Designing a minibinder against ureidoglycolate hydrolase

Target, ureidoglycolate hydrolase: MAAQEQTVVELQAQLISPEAFEPFGQLIGPTHDGKEFDQEDAQLVLDKGTPRFYIMRLPKRGLCFSRITYHASVTQCLGGLNPGQPWYMVVAAPSGSVAAYPQQQQLVAFKVPHGVFLKMKEGTWHAGPLFDGAEQMDFYNLELSDTNVVDHNTHDYASANGVTYRVLDC

Starting binder: MTKEEQRAQLQVRLAGSKQALANIQALEAATPDGDFSSLNIKYANAEEQNIIALREKRLAELQ

Predicted complex (target, then binder):
Amino acid sequence: MAAQEQTVVELQAQLISPEAFEPFGQLIGPTHDGKEFDQEDAQLVLDKGTPRFYIMRLPKRGLCFSRITYHASVTQCLGGLNPGQPWYMVVAAPSGSVAAYPQQQQLVAFKVPHGVFLKMKEGTWHAGPLFDGAEQMDFYNLELSDTNVVDHNTHDYASANGVTYRVLDC
Amino acid sequence: MTKEEQRAQLQVRLAGSKQALANIQALEAATPDGDFSSLNIKYANAEEQNIIALREKRLAELQ
Repeated sequence: MAAQEQTVVELQAQLISPEAFEPFGQLIGPTHDGKEFDQEDAQLVLDKGTPRFYIMRLPKRGLCFSRITYHASVTQCLGGLNPGQPWYMVVAAPSGSVAAYPQQQQLVAFKVPHGVFLKMKEGTWHAGPLFDGAEQMDFYNLELSDTNVVDHNTHDYASANGVTYRVLDC
Repeated sequence: MTKEEQRAQLQVRLAGSKQALANIQALEAATPDGDFSSLNIKYANAEEQNIIALREKRLAELQ
């Protein structure tokens, strides 16, 4: 079998903000305890299954990825638990199928600080959490009990396209 | 969805996962040691194996 060469494509991360993340979901930070519920709170879709809220422990994998995934039936939420440890998420707007996987120009890489969480819209493509500043990180993860069984929709850039992405720090 | 519809959907997804795993494993075998992508390919292999195991288990539960 001939060796398969992988092309490295670099993606410049930007610091996440509510405005920049809006096409993909909501960036949720702390608010005063007395704040009334409104549209700035995460607008969740959790009713297509049994909600599963747990702490997901991930080993360091670095800032490279070769696969990207979407969930059609839940607004997944992720937040990092390690003080002082930023993490990265690469996203693309919903496209409705794996065949319509995101091209390079549709990908946006975000650097996410501790103390916030992301809510992704149903169908938002994502690769991450990515990090390289610790040997492991813990994340709050809100999804459905069967998300990885019936709603894990993945494109593999390395095997299909010969591409591996590398996120550049900002 | 009905149990029959759930089984049919899962069978399609399982077949897709098995093909994806085969593609990943072929890529892993063709990737030189020390290549910048080799660690990500190993993670993809492990992830796909886990997805297959979860789907096989759910399919057995739907018999």

Every structure and binding outcome described here was computed rather than measured.

1. The first round made the binder replacements N40D and E48R, both in helix 2, and predicted binding was greatly reduced. N40 had rested against target C64, and E48 had formed a salt bridge with target R67. The variant could not be placed reliably, but an arginine facing R67 would plausibly turn attraction into repulsion. The starting design remained the running best.

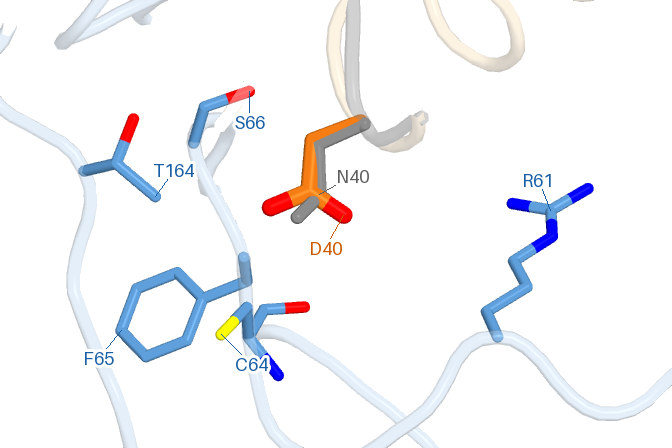
N40D overlaid on the earlier pose near target C64, F65 and S66, with the old side chain gray, the new one orange and target residues blue. The close-ups each come from a single predicted structure, whose polar contacts are dashed; the text counts only contacts that most of the models share.

2. With E47A and R58M, the modelled interface deteriorated sharply. Binder E47 had paired with target R61 and R67, while binder R58 lay against target V149. The binder now sat differently, with its A47 against target P94 and its M58 making no lasting contact. Removing the acid may have released an anchor of the original pose.

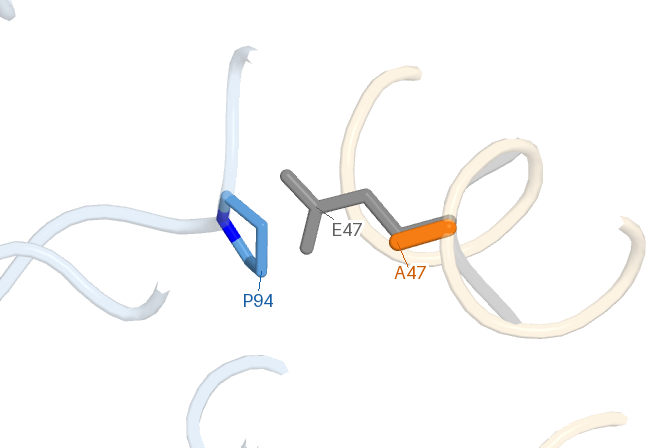
E47A beside target P94, with the old binder superimposed on the new pose.

3. The pair A44K and E47K came out far behind in the prediction. Binder A44 had touched target R67 and hydrogen-bonded to it through the backbone, next to the salt bridges of E47. No dependable pose emerged, though lysines would be expected to repel the target's R61 and R67.

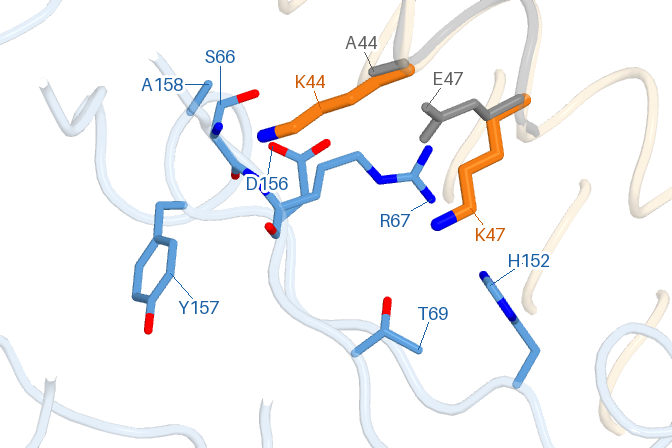
E47K and A44K on the earlier pose, near target S66, R67 and D156.

4. Combining I24V in helix 1 with N40F made the design much less likely to bind, by the model. Binder I24 had only grazed target R67 and D156, whereas N40 sat against target C64. A phenyl ring may be too bulky beside that loop, but the variant's placement was too uncertain to show this.

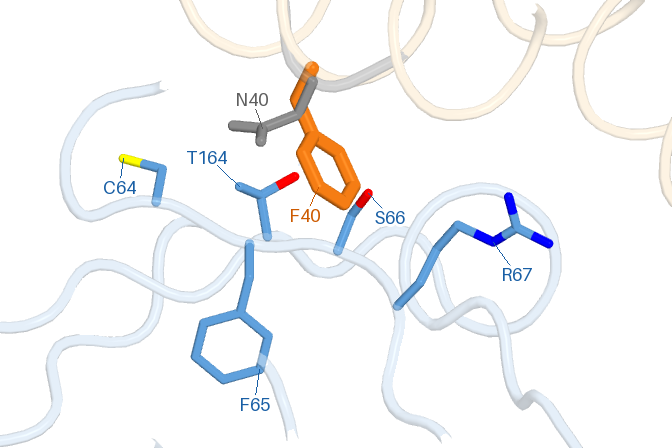
N40F on the earlier pose, near target C64, F65 and S66.

5. This round tried A26Y and E47D, and predicted binding fell steeply. Binder A26 had scarcely reached target M1, and the variant had no trustworthy pose. Aspartate keeps the charge of glutamate but is one carbon shorter, so it may have fallen short of target R61 and R67. The large tyrosine could equally have been responsible.

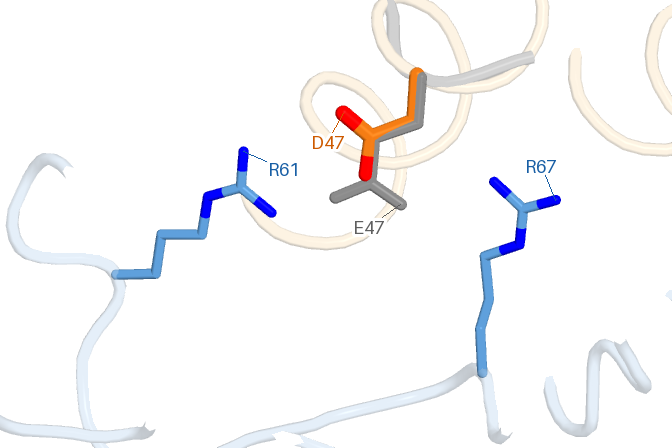
E47D on the earlier pose, with target R61 and R67.

6. The helix 1 replacements A26I and A30M left the modelled interface far worse. Both alanines had been near target M1, and A30 shared a backbone hydrogen bond with target Q4. The variant could not be positioned with confidence, and the old contacts do not explain the loss.

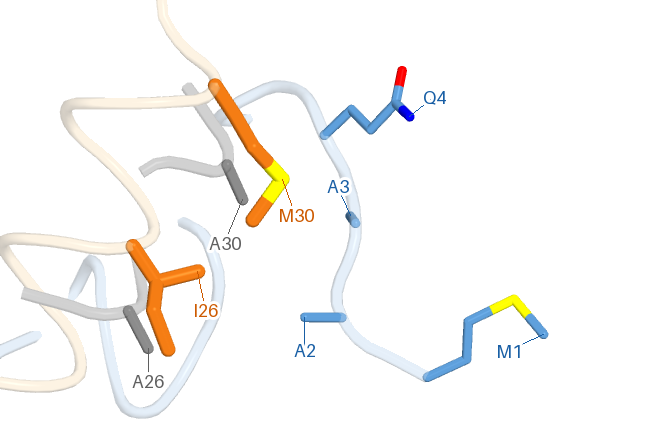
A30M and A26I beside target residues M1 to Q4.

7. With A30R and S37A, the design came out ahead in the prediction and became the running best. Binder R30 kept the backbone hydrogen bond to target Q4, added further hydrogen bonding to it, and leaned on Q4 instead of M1. Binder A37 touched target Q6 and T164, as the serine had. Elsewhere, binder I24 met target D156, and F36 traded target Q6 for C64. A long polar side chain may suit the target's glutamine, although neither replacement was tested alone.

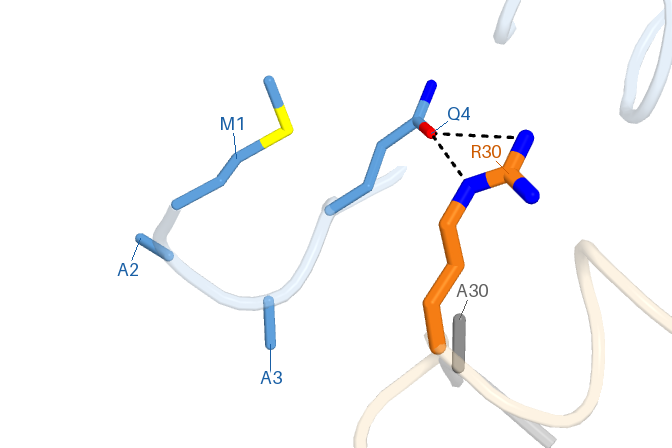
A30R beside target residues M1 to Q4.

8. Next came L27R and F36I, and predicted binding improved, so both were carried forward. Binder L27 had lain against target A158 and S159. Arginine kept the A158 contact while forming a salt bridge with target D156 and a hydrogen bond with target S66. In the binder's loop, I36 retained target V8 and C64 but gave up T164 and R166, and nearby binder L39 settled against target K60 and R61. The new charge pair was a plausible source of the gain.

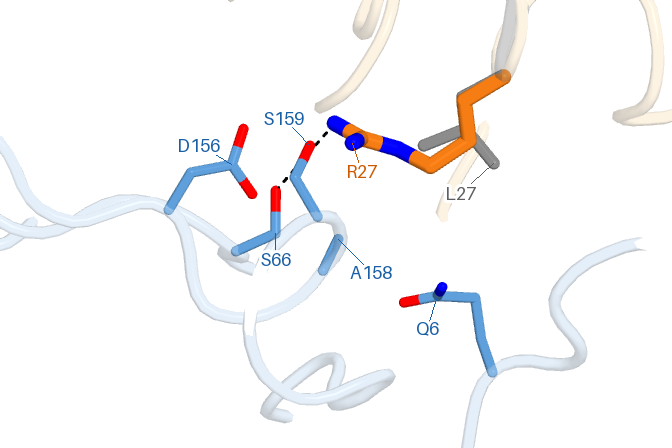
L27R with target S66, D156 and A158, the old binder superimposed on the new pose.

9. Under R27L and R30A, the modelled interface deteriorated. Leucine returned to target A158 and S159, without the polar links to D156 and S66. Binder R30 had been only marginally engaged in the running best, and A30 restored a backbone hydrogen bond with target Q4. That pattern suggested position 27 as the costlier change.

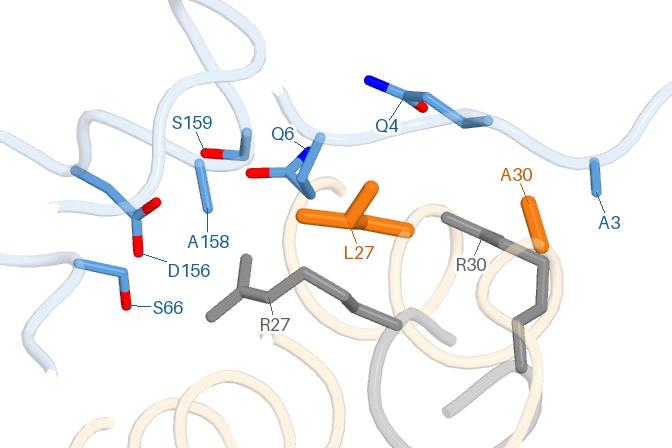
R27L and R30A with target Q4, S66, D156 and A158.

10. The replacements I24Q and R27S greatly reduced predicted binding. Binder Q24 made fuller contact with target D156 than isoleucine had, but S27 reached only target S159. Neither neutral side chain could replace the salt bridge, which suggested that merely touching D156 was not enough. Binder R13 also lost its hydrogen bond to the backbone of target H152.

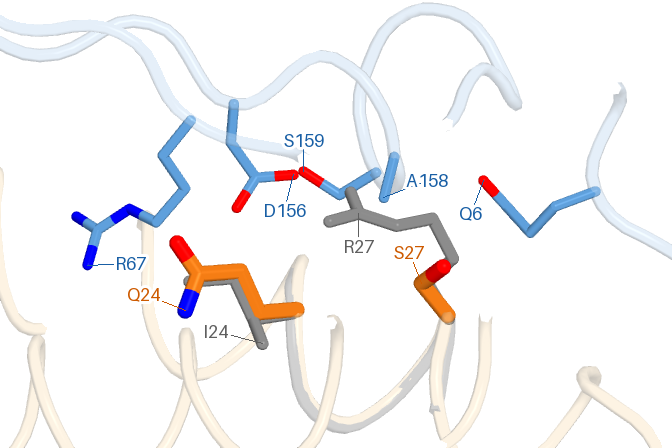
R27S and I24Q near target D156 and S159, the old binder superimposed on the new pose.

11. With I36F and A37S, predicted binding was essentially unchanged, and the running best was kept. Phenylalanine extended the binder's contact from target V8 and C64 to T164 and R166, while binder position 37 stayed at the fringe with either side chain. Binder N40 lost a hydrogen bond to target R61. Covering more surface brought no evident advantage here.

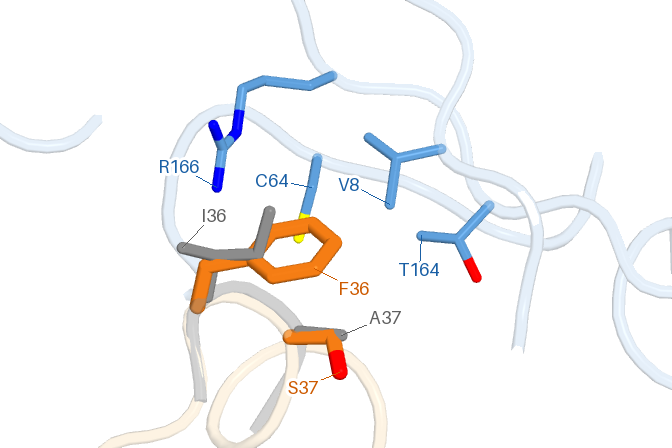
I36F and A37S with target V8, C64, T164 and R166.

12. A variant carrying A44W and E48T was far less likely to bind, by the model. Binder A44 had lightly brushed target R67, with which E48 formed a salt bridge. No reliable pose was found. Threonine cannot supply the negative charge, and tryptophan may have crowded the same arginine.

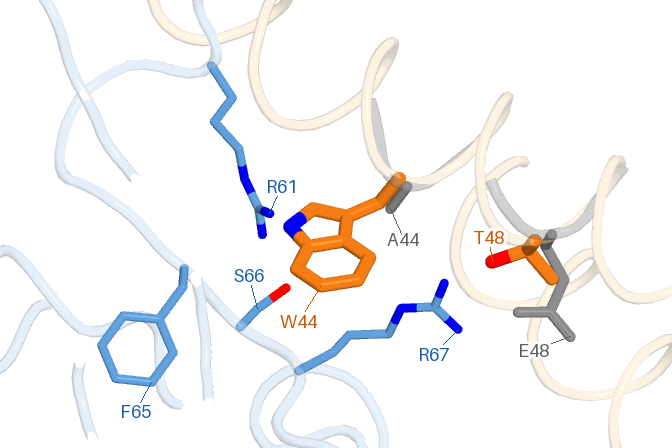
A44W and E48T on the earlier pose, near target R61, S66 and R67.

13. After R55K and R58E, the design fell far behind in the prediction. Both binder arginines had lain against target V149, and R55 also hydrogen-bonded to its backbone. The new placement was uncertain. Lysine preserves charge but lacks the flat guanidinium group and its reach, while glutamate reverses the charge, so either could have mattered.

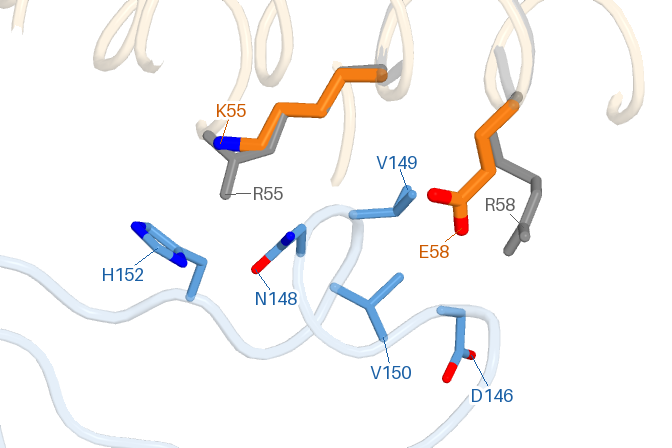
R55K and R58E on the earlier pose, near target D146, V149 and H152.

14. This round paired N40I with R58H, and the modelled interface deteriorated severely. In the running best, binder N40 hydrogen-bonded with target R61 and S66 and nestled against C64 and F65. Isoleucine is branched and cannot form side-chain hydrogen bonds, and histidine may have been too short to reach target V149. Without a settled pose, both explanations remained tentative.

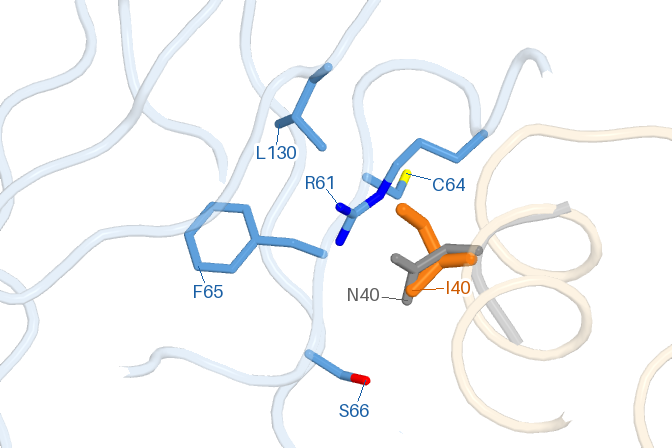
N40I on the earlier pose, among target R61, C64, F65 and S66.

15. With R13L and R27E, predicted binding dropped a long way. Binder L13 still touched target V150 but lost the arginine's hydrogen bonds to target N153 and the backbones of V150 and H152. Binder E27 hydrogen-bonded to target Q6 and no longer paired with D156, whose charge it now shared. Both losses probably loosened the hold of helix 1.

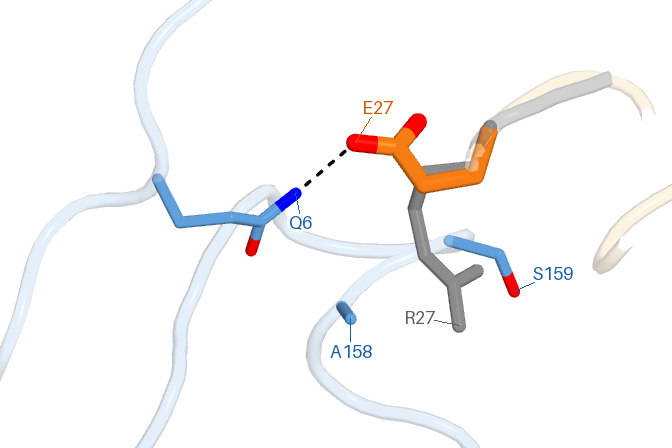
R27E with target Q6, A158 and S159, the old binder superimposed on the new pose.

16. The combination of I36F and A44D was more likely to bind, by the model, and became the running best. Where alanine had hardly met target R67, binder D44 formed a salt bridge with it and a hydrogen bond with target S66. Binder F36 again reached target T164 and R166, and R27 shifted its hydrogen bond from target S66 to S159. Since I36F had brought no gain alongside A37S, the aspartate was the likelier contributor.

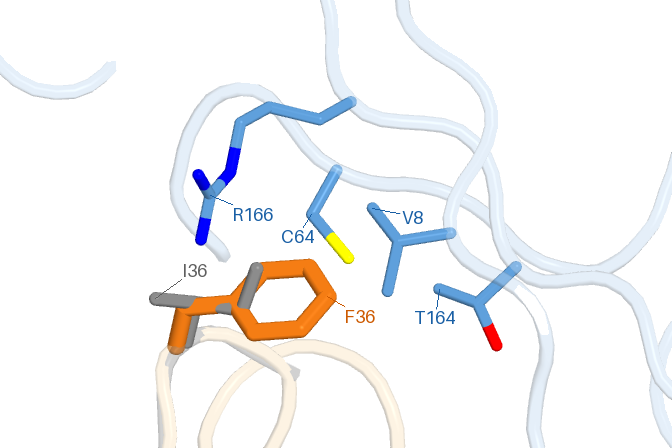
I36F with target V8, C64, T164 and R166.

17. The replacements R30A and F36I came out about level in the prediction and were not carried forward. Binder A30 lost the arginine's contact and backbone hydrogen bond with target A3, and I36 withdrew from target T164 and R166 while keeping V8 and C64. The lost contacts therefore appeared dispensable in this design.

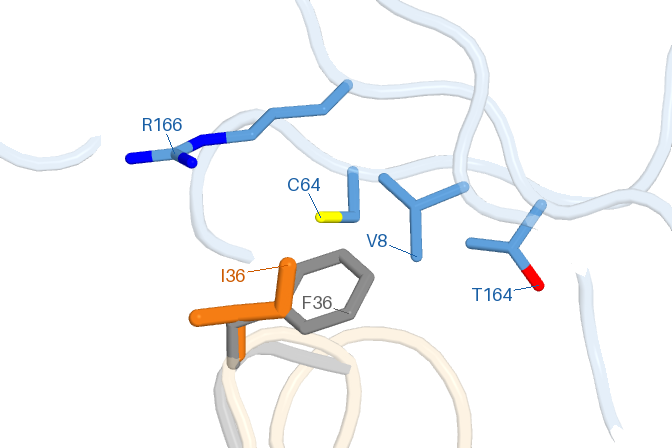
F36I with target V8, C64, T164 and R166.

18. With D44A and R55I, the modelled interface became much worse. Alanine gave up the salt bridge to target R67 and the hydrogen bond to S66. Isoleucine still touched target V149 but no longer hydrogen-bonded to its backbone, and binder R27 also lost its links to target D156 and S159. Nonpolar contact apparently could not make up for these polar interactions.

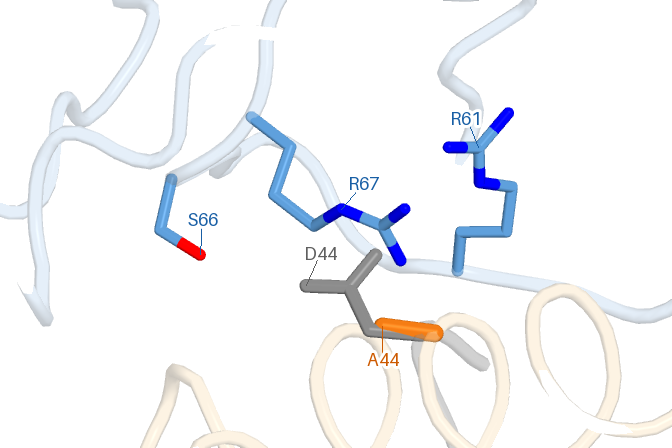
D44A with target R61, S66 and R67.

The best design overall came from round 16. It carried L27R, A30R, S37A and A44D, had a confidently modelled interface, and stood far ahead of the start in predicted binding.

Final binder: MTKEEQRAQLQVRLAGSKQALANIQAREARTPDGDFASLNIKYDNAEEQNIIALREKRLAELQ

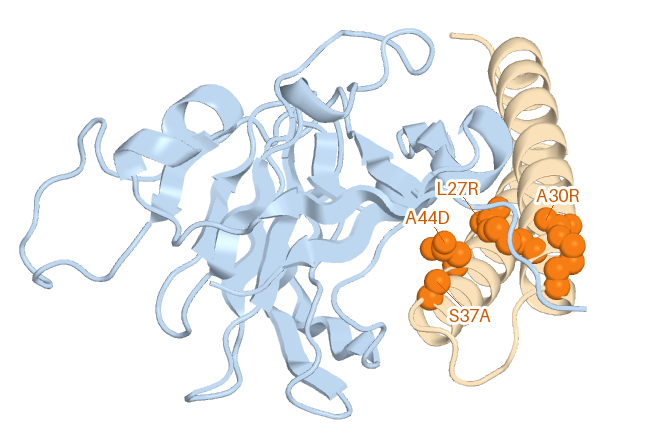
The whole final complex, with the target pale blue, the binder pale orange and the side chains that differ from the start as orange spheres.

What does this target want from a binder? Because replacements came in pairs, the role of each position is an inference. The predictions favor acids at binder positions 44, 47 and 48, gathered around target R67, with aspartate at 44 and glutamate at the other two. They also favor arginine at binder position 27, to pair with target D156, and at 13 and 55, to donate hydrogen bonds to the target backbone from V149 to H152.

Around these anchors, the favored binder keeps a compact, polar N40 against target R61, C64 and F65. Its L39 and Y43 cover the target stretch from L58 to R61, while its I51 and R58 rest on target H152 and V149, respectively. Binder position 36 accepts either phenylalanine or isoleucine against target V8 and C64, and positions 30 and 37 seem tolerant of the exchanges tried late in the series. The predictions favor avoiding positive charge opposite target R67, an acidic or neutral residue at binder position 27, bulky hydrophobic groups at 40 or 44, and replacements at 13 or 55 that preserve contact but sacrifice hydrogen bonds.